User: The target is a response regulator from Nocardia, possibly just one domain of it, and the binder is a nanobody.

Target sequence: MNTHQLSITRAPQPPIPPSHPAPASRVLVVERHATTAEMALLVLAAAGYDALHAGSGAQALTLTPQWHPDLILLDILLPDLSGIDVCLRLCQTSSAPVMIVTAETEPAIIDLALTAGACDYLPKPFRTADLITRIGTRLGR

Starting nanobody: QVQLVESGGGLVQAGGSLRLSCAASGFDVSSNYMYWYRQAPGKEREWVAAISTYGGFTEYADSVKGRFTISRDNAKNTVYLQMNSLKPEDTAVYYCYVYDDEEYWGQGTQVTVSA

Computed backbone of the complex, before any changes:
Amino acid sequence: MNTHQLSITRAPQPPIPPSHPAPASRVLVVERHATTAEMALLVLAAAGYDALHAGSGAQALTLTPQWHPDLILLDILLPDLSGIDVCLRLCQTSSAPVMIVTAETEPAIIDLALTAGACDYLPKPFRTADLITRIGTRLGR
Amino acid sequence: QVQLVESGGGLVQAGGSLRLSCAASGFDVSSNYMYWYRQAPGKEREWVAAISTYGGFTEYADSVKGRFTISRDNAKNTVYLQMNSLKPEDTAVYYCYVYDDEEYWGQGTQVTVSA
Repeated sequence: MNTHQLSITRAPQPPIPPSHPAPASRVLVVERHATTAEMALLVLAAAGYDALHAGSGAQALTLTPQWHPDLILLDILLPDLSGIDVCLRLCQTSSAPVMIVTAETEPAIIDLALTAGACDYLPKPFRTADLITRIGTRLGR
Repeated sequence: QVQLVESGGGLVQAGGSLRLSCAASGFDVSSNYMYWYRQAPGKEREWVAAISTYGGFTEYADSVKGRFTISRDNAKNTVYLQMNSLKPEDTAVYYCYVYDDEEYWGQGTQVTVSA
């Protein structure tokens, strides 16, 4: 037994790991209403995610290639652009899964978003546990 | 009518600090997400920092994280960008931005960081 090792000293440490085994995953929240977005950011931060808000489709398209989100929460009821077109553009130009989170209930419109490439759909209102579970599933957690 | 006016730019040596201000009128900064962007010569405008409503959450571009801090003073209806440990690559025109039914941009303030 090596008591020198016990008082130790000197074992080289690997680099300090991030506070999760990887850096916090980035979630872009595309939501026109600031108060609704704030609630989503609170839920995401409590679950250990980094979150950034986009208040419009144009902003989502600009921020995505600059911030590199790992997942995008997209409300298709956007103030400036077709939510389906935004979904299509995000899916074509980013590898991040796009999850639809919306009060839109028309099945044909939801089907268009899924056909455009969205990986999931969560109707509003939703339970915070459901949101976090679905995000975790899409991020392989 | 929404108006954003940036100030506080200037010439500073690498390693130095500046604080930018964005004075807003026509809406309350506390009830909107506020953003800083920048544009270096010959480059596309890029996002720098964001602050949520009520000042709860901030986020930063990777290139400035740990060096820049966004904040606001609701009583003055003003958003700030504290820039520390400045590098020549931070040289750009800095813009304040809000989306409130439409996009609104300030006129920009020039920051120049010399080696």

What is the site like?

Model: It spans a helical stretch of the target with A34, A37, E38, L41, L42 and A45, a strand from D50 to A54, and another helical stretch from Q59 to W67. R26 and the loop residues R32, G55, S56 and P79 complete it.

Every structure and outcome here comes from prediction, with no binding measured. Numbering is sequential along each chain, not by an antibody scheme. Swaps are always in the nanobody, and each round is compared with the parent, the best design so far.

User: If we introduce D101G, should we expect the binder to improve?

Model: No, expect a large decline. D101 in CDR3 has no steady target contact, yet the variant cannot be placed confidently. Contacts don't explain this; glycine may make the loop too flexible.

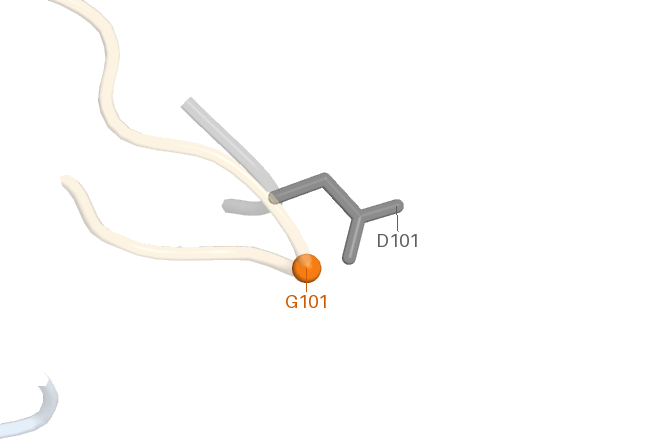
D101G has no target residue near enough to draw; close-ups show old side chains in gray, new ones in orange and target residues in blue. In every panel, a dashed line is a polar contact in that particular model; the discussion ignores those that don't recur across predictions.

User: Does Y33N improve predicted binding, or is it a liability?

Model: It's a predicted liability. Y33 in CDR1 lies against the target's A34, A37, L41 and H53 and hydrogen-bonds to the backbone and side chain of E38. Asparagine gives no reliable pose, probably being too small and polar to cover that patch.

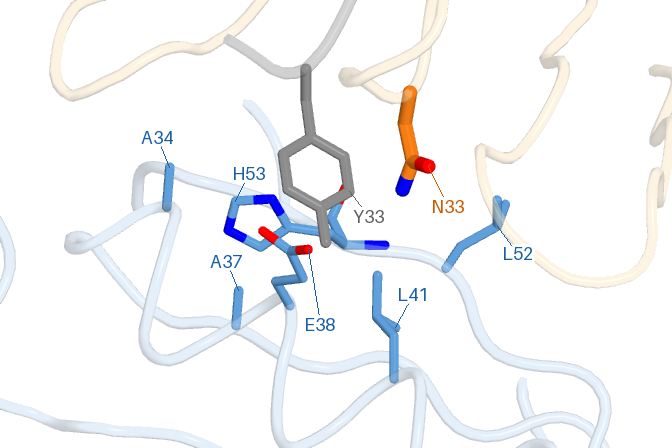
Y33N with target residues A34, A37, E38, L41, L52 and H53.

User: Does Y97S help or hurt?

Model: It helps in the model, and the variant becomes the parent. Y97, at the base of CDR3, rests against the target's Q59, while serine makes no lasting contact. The ring may be crowding that spot, though the contacts alone don't explain the gain.

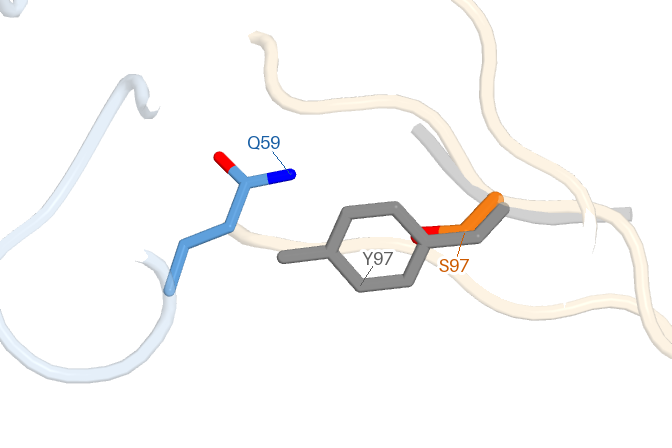
Y97S beside the target's Q59.

User: Is predicted binding lower or higher after Y33E and F57N together?

Model: Much lower, with no trustworthy pose. Besides losing the ring at 33, the nanobody loses F57 in CDR2, which covers the target's E38, L41, L42 and A45. Glutamate at 33 could also repel the target's E38, but the pair doesn't let us divide the blame.

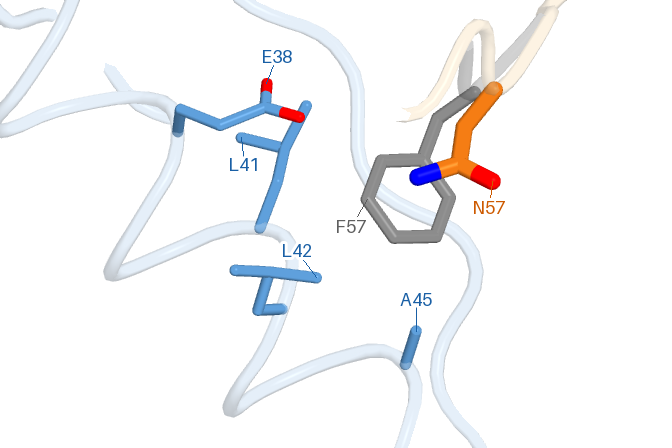
F57N overlaid on the parent's pose, with target residues E38, L41, L42 and A45.

User: Is F57N alone something I'd regret ordering?

Model: Probably; predicted binding gets worse. Asparagine only grazes the target's A45, leaving the leucines that phenylalanine covered. The interface also shifts: the nanobody's Y33 loses its packing on A34 and A37 and a hydrogen bond to E38, while its Y37 gains a bond to the target's Q59 and its D62 bonds to Q66 and H68. These new polar links apparently can't replace the hydrophobic cover.

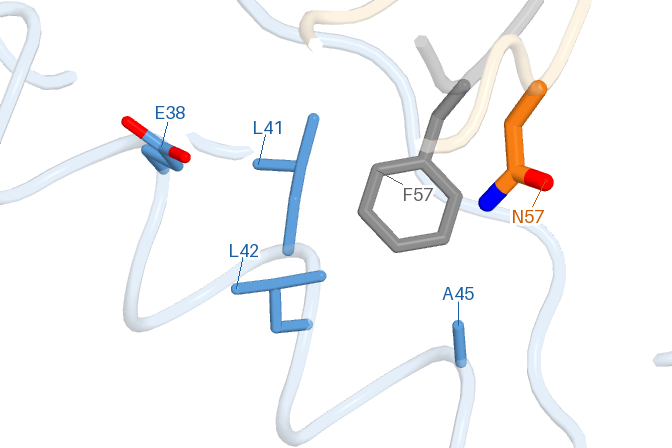
F57N with target residues E38, L41, L42 and A45.

User: Is the Y99F variant a stronger binder?

Model: Yes, it's predicted to be stronger, and it becomes the parent, keeping Y97S. Both rings at this CDR3 position sit against the target's G55, S56 and P79. The tyrosine hydroxyl has no hydrogen bond to the target, so removing it may spare the cost of shedding its water.

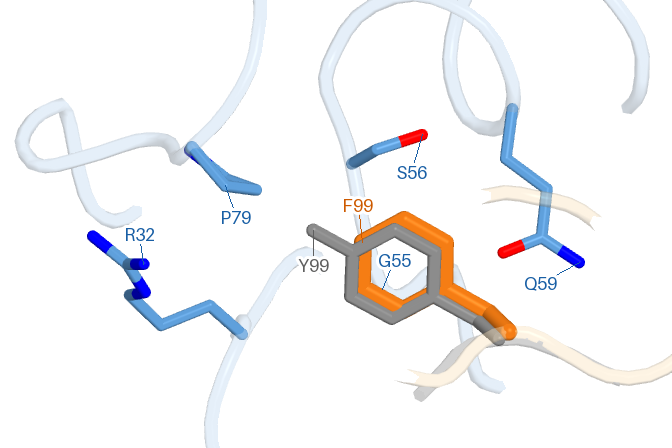
Y99F with target residues R32, G55, S56, Q59 and P79.

User: Should we expect S52Y to improve the binder?

Model: No, expect a steep decline. S52 in CDR2 hydrogen-bonds to the target's E38, and with tyrosine the model finds no convincing pose. The ring is probably too bulky where a short hydroxyl side chain reaches the carboxylate.

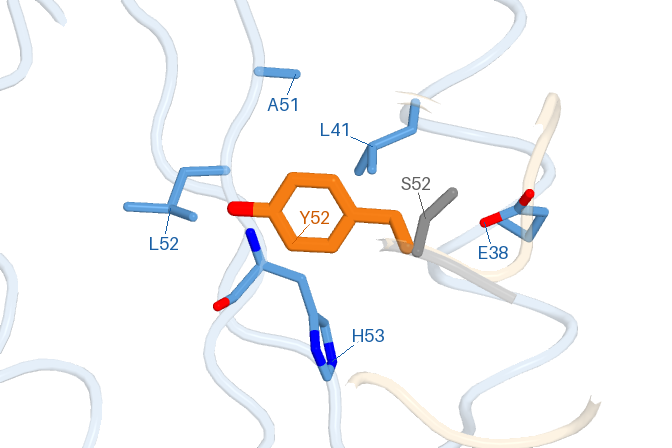
S52Y overlaid on the parent's pose, with target residues E38, L41, A51, L52 and H53.

User: Do Y33F and D100Y together improve binding, or are they a liability?

Model: They greatly improve predicted binding, and both pass into the new parent. F33 gives up tyrosine's hydrogen bonds to the target's E38 but packs against it, along with A34, A37, L41 and H53. Position 100 in CDR3 has no persistent target contact with either residue. This round alone can't assign the credit.

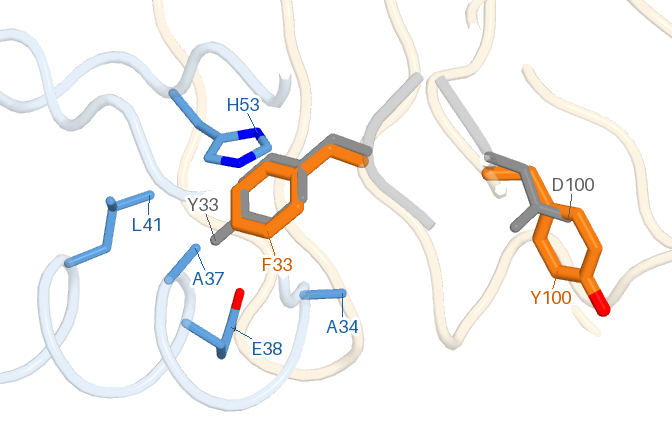
Y33F and D100Y with target residues A34, A37, E38, L41 and H53.

User: Does Y35S help or hurt?

Model: It hurts badly in the prediction. Y35 in CDR1 hydrogen-bonds to the backbone and side chain of the target's H53, and both bonds to and leans on its Q59. Serine yields no dependable pose; it keeps a hydroxyl but presumably lacks the reach.

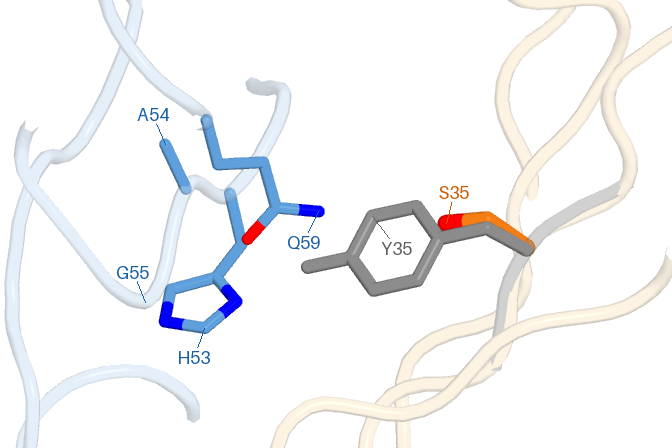
Y35S overlaid on the parent's pose, with target residues H53, A54, G55 and Q59.

User: Is modelled binding lower or higher after Y35V?

Model: Far lower, again without a reliable pose. Valine is short and nonpolar, so it cannot reproduce tyrosine's hydrogen bonds to the target's H53 and Q59.

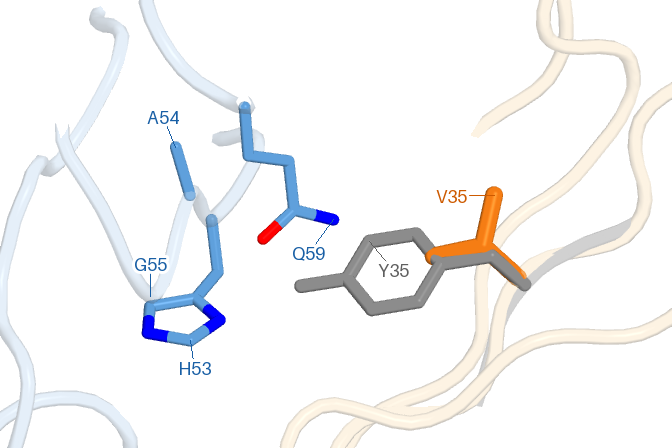
Y35V overlaid on the parent's pose, with target residues H53, A54, G55 and Q59.

User: Would I regret ordering A50E?

Model: Probably; predicted binding gets much worse. The nanobody's A50 in CDR2 just brushes the target's L52, and the glutamate variant has no confident placement. It likely forces a larger, charged group into a tight, hydrophobic space.

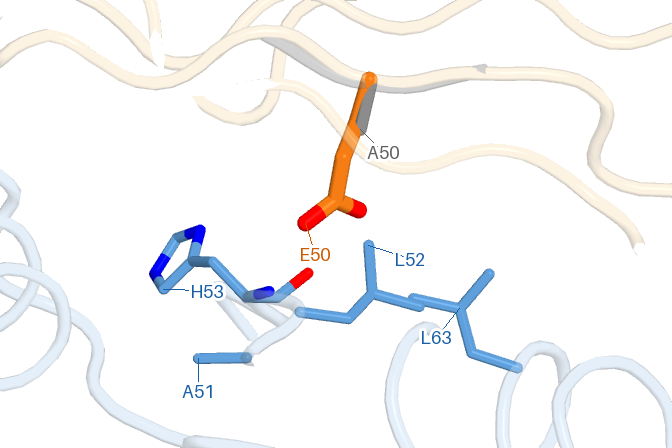
A50E overlaid on the parent's pose, with target residues A51, L52, H53 and L63.

User: Is the T53N variant a stronger binder?

Model: No, it's predicted to be much weaker. T53 in CDR2 hydrogen-bonds to the target's E38 through both backbone and side chain. Asparagine can donate hydrogen bonds too, but no credible pose emerges, suggesting that threonine's shape and hydroxyl position matter.

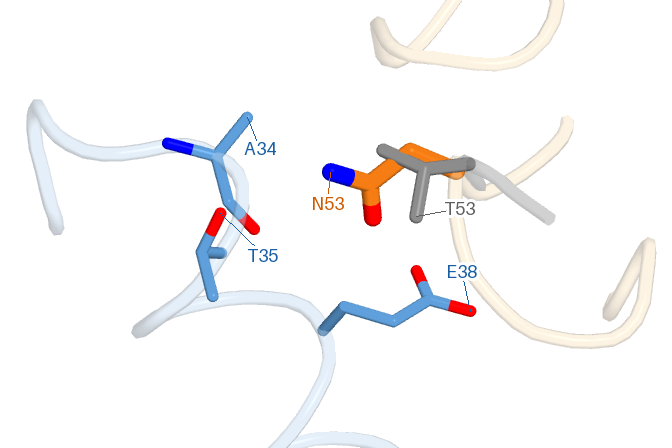
T53N overlaid on the parent's pose, with target residues A34, T35 and E38.

User: If we introduce Y35L with E103G, should we expect an improvement?

Model: No, expect a large drop, with no settled pose. Leucine cannot make Y35's bonds to the target's H53 and Q59, while E103 in CDR3 only skims that Q59. The other swaps at 35 make leucine the likelier cause, but the glycine's effect isn't isolated.

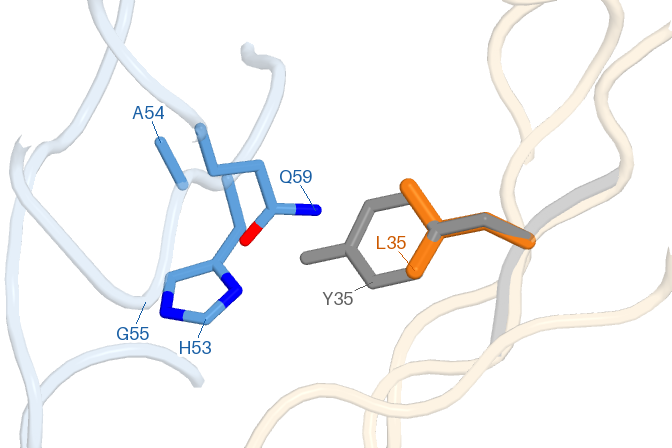
Y35L overlaid on the parent's pose, with target residues H53, A54, G55 and Q59.

User: Does going back with F33Y improve binding, or is it a liability?

Model: It's a major predicted liability. Tyrosine still lies against the target's A34, A37, L41 and H53, and trades packing on E38 for its former hydrogen bonds. Since Y100 stays, this isolates a preference for phenylalanine at 33. The hydroxyl may cost more to bury than its bonds repay, or crowd a glutamate already held by the nanobody's S52 and T53.

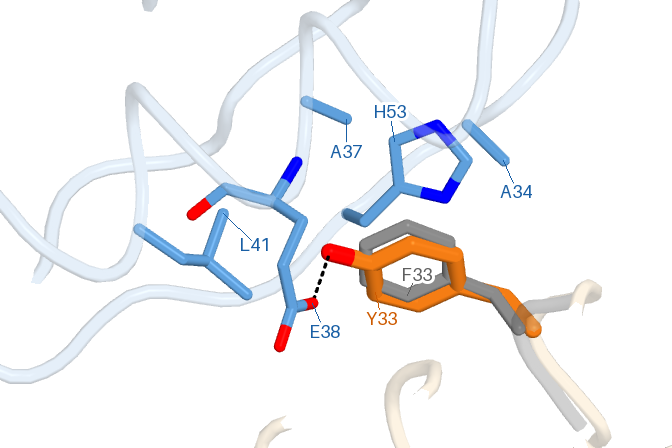
F33Y with target residues A34, A37, E38, L41 and H53.

User: Does T53Q help or hurt?

Model: It hurts heavily in the model, leaving no clear pose. Like asparagine, glutamine replaces the hydroxyl with an amide farther from the backbone, which probably spoils the close fit to the target's E38.

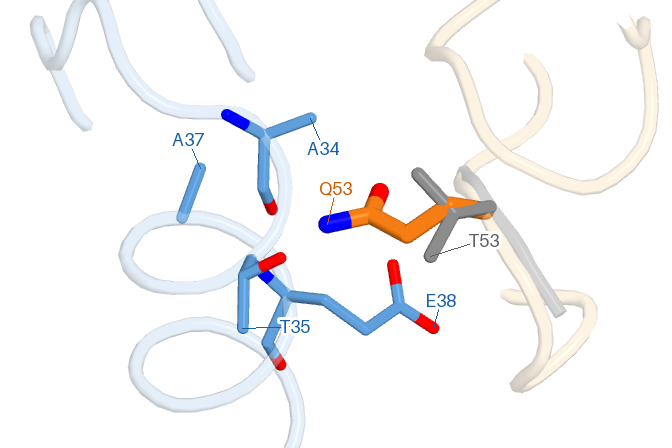
T53Q overlaid on the parent's pose, with target residues A34, T35, A37 and E38.

User: Is predicted binding lower or higher after S31G?

Model: Neither; it's essentially the same, so the parent keeps serine. Either residue at this CDR1 position makes only glancing contact with the target's A34, so the side chain seems to contribute little.

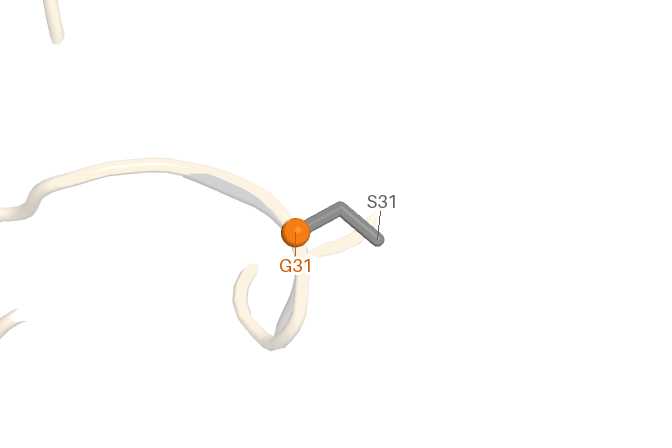
S31G, with no target residue close enough to draw.

User: Is Y35R something I'd regret ordering?

Model: Probably; predicted binding falls sharply and the pose becomes uncertain. Arginine has length and hydrogen-bond donors, but it is flexible and charged. Together with serine, valine and leucine, it suggests that the target's H53 and Q59 suit a hydroxyl held out on a rigid ring.

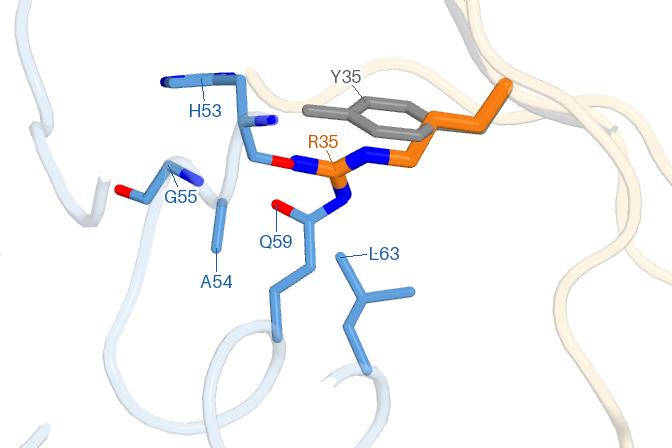
Y35R overlaid on the parent's pose, with target residues H53, A54, G55, Q59 and L63.

User: Which design comes out best overall?

Model: The one carrying Y33F, Y97S, Y99F and D100Y. It is predicted to bind far better than the start, with a confidently modelled interface.

Final nanobody: QVQLVESGGGLVQAGGSLRLSCAASGFDVSSNFMYWYRQAPGKEREWVAAISTYGGFTEYADSVKGRFTISRDNAKNTVYLQMNSLKPEDTAVYYCSVFYDEEYWGQGTQVTVSA

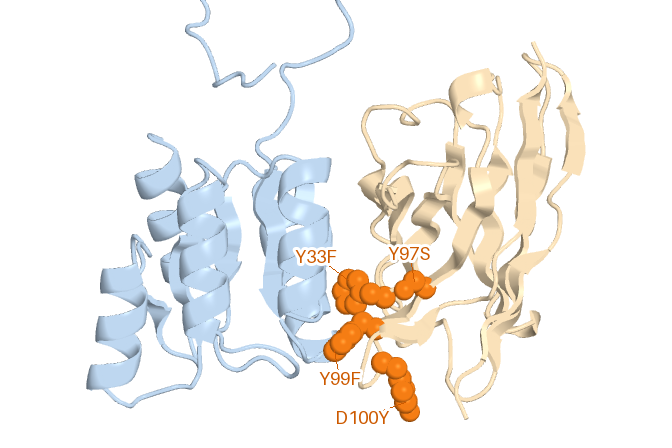
The whole final complex, with the target pale blue, the nanobody pale orange and side chains that differ from the start as orange spheres.

User: So what does this target want from a binder?

Model: The predictions favor aromatic rings over its nonpolar patches. The binder's F33 covers the target's A34, A37, L41 and H53, F57 covers L41, L42 and A45, and F99 meets R32, G55, S56 and P79. At 33 and 99, phenylalanine beats tyrosine.

They also favor precisely placed hydroxyls: the binder's Y35 for the target's H53 and Q59, and its compact S52 and T53 for E38, which the backbone of the binder's G55 also bonds. Serine is preferred to tyrosine at 97, while Y100's own contribution is unresolved.

In the framework, W47 lies against the target's L52, L63 and W67, the backbones of R45 and W47 bond to its Q66, and D62 forms a salt bridge with its R26. The binder's E59 and K65 sit near like charges, the target's D50 and R26. None of these positions is tested by a swap.

The predictions argue against trading the rings at 33 or 57 for small polar residues, replacing Y35, putting bulk at 52 or amides at 53, and placing glutamate at 50. They also disfavor glycine at 101, even though that position has no steady contact with the target.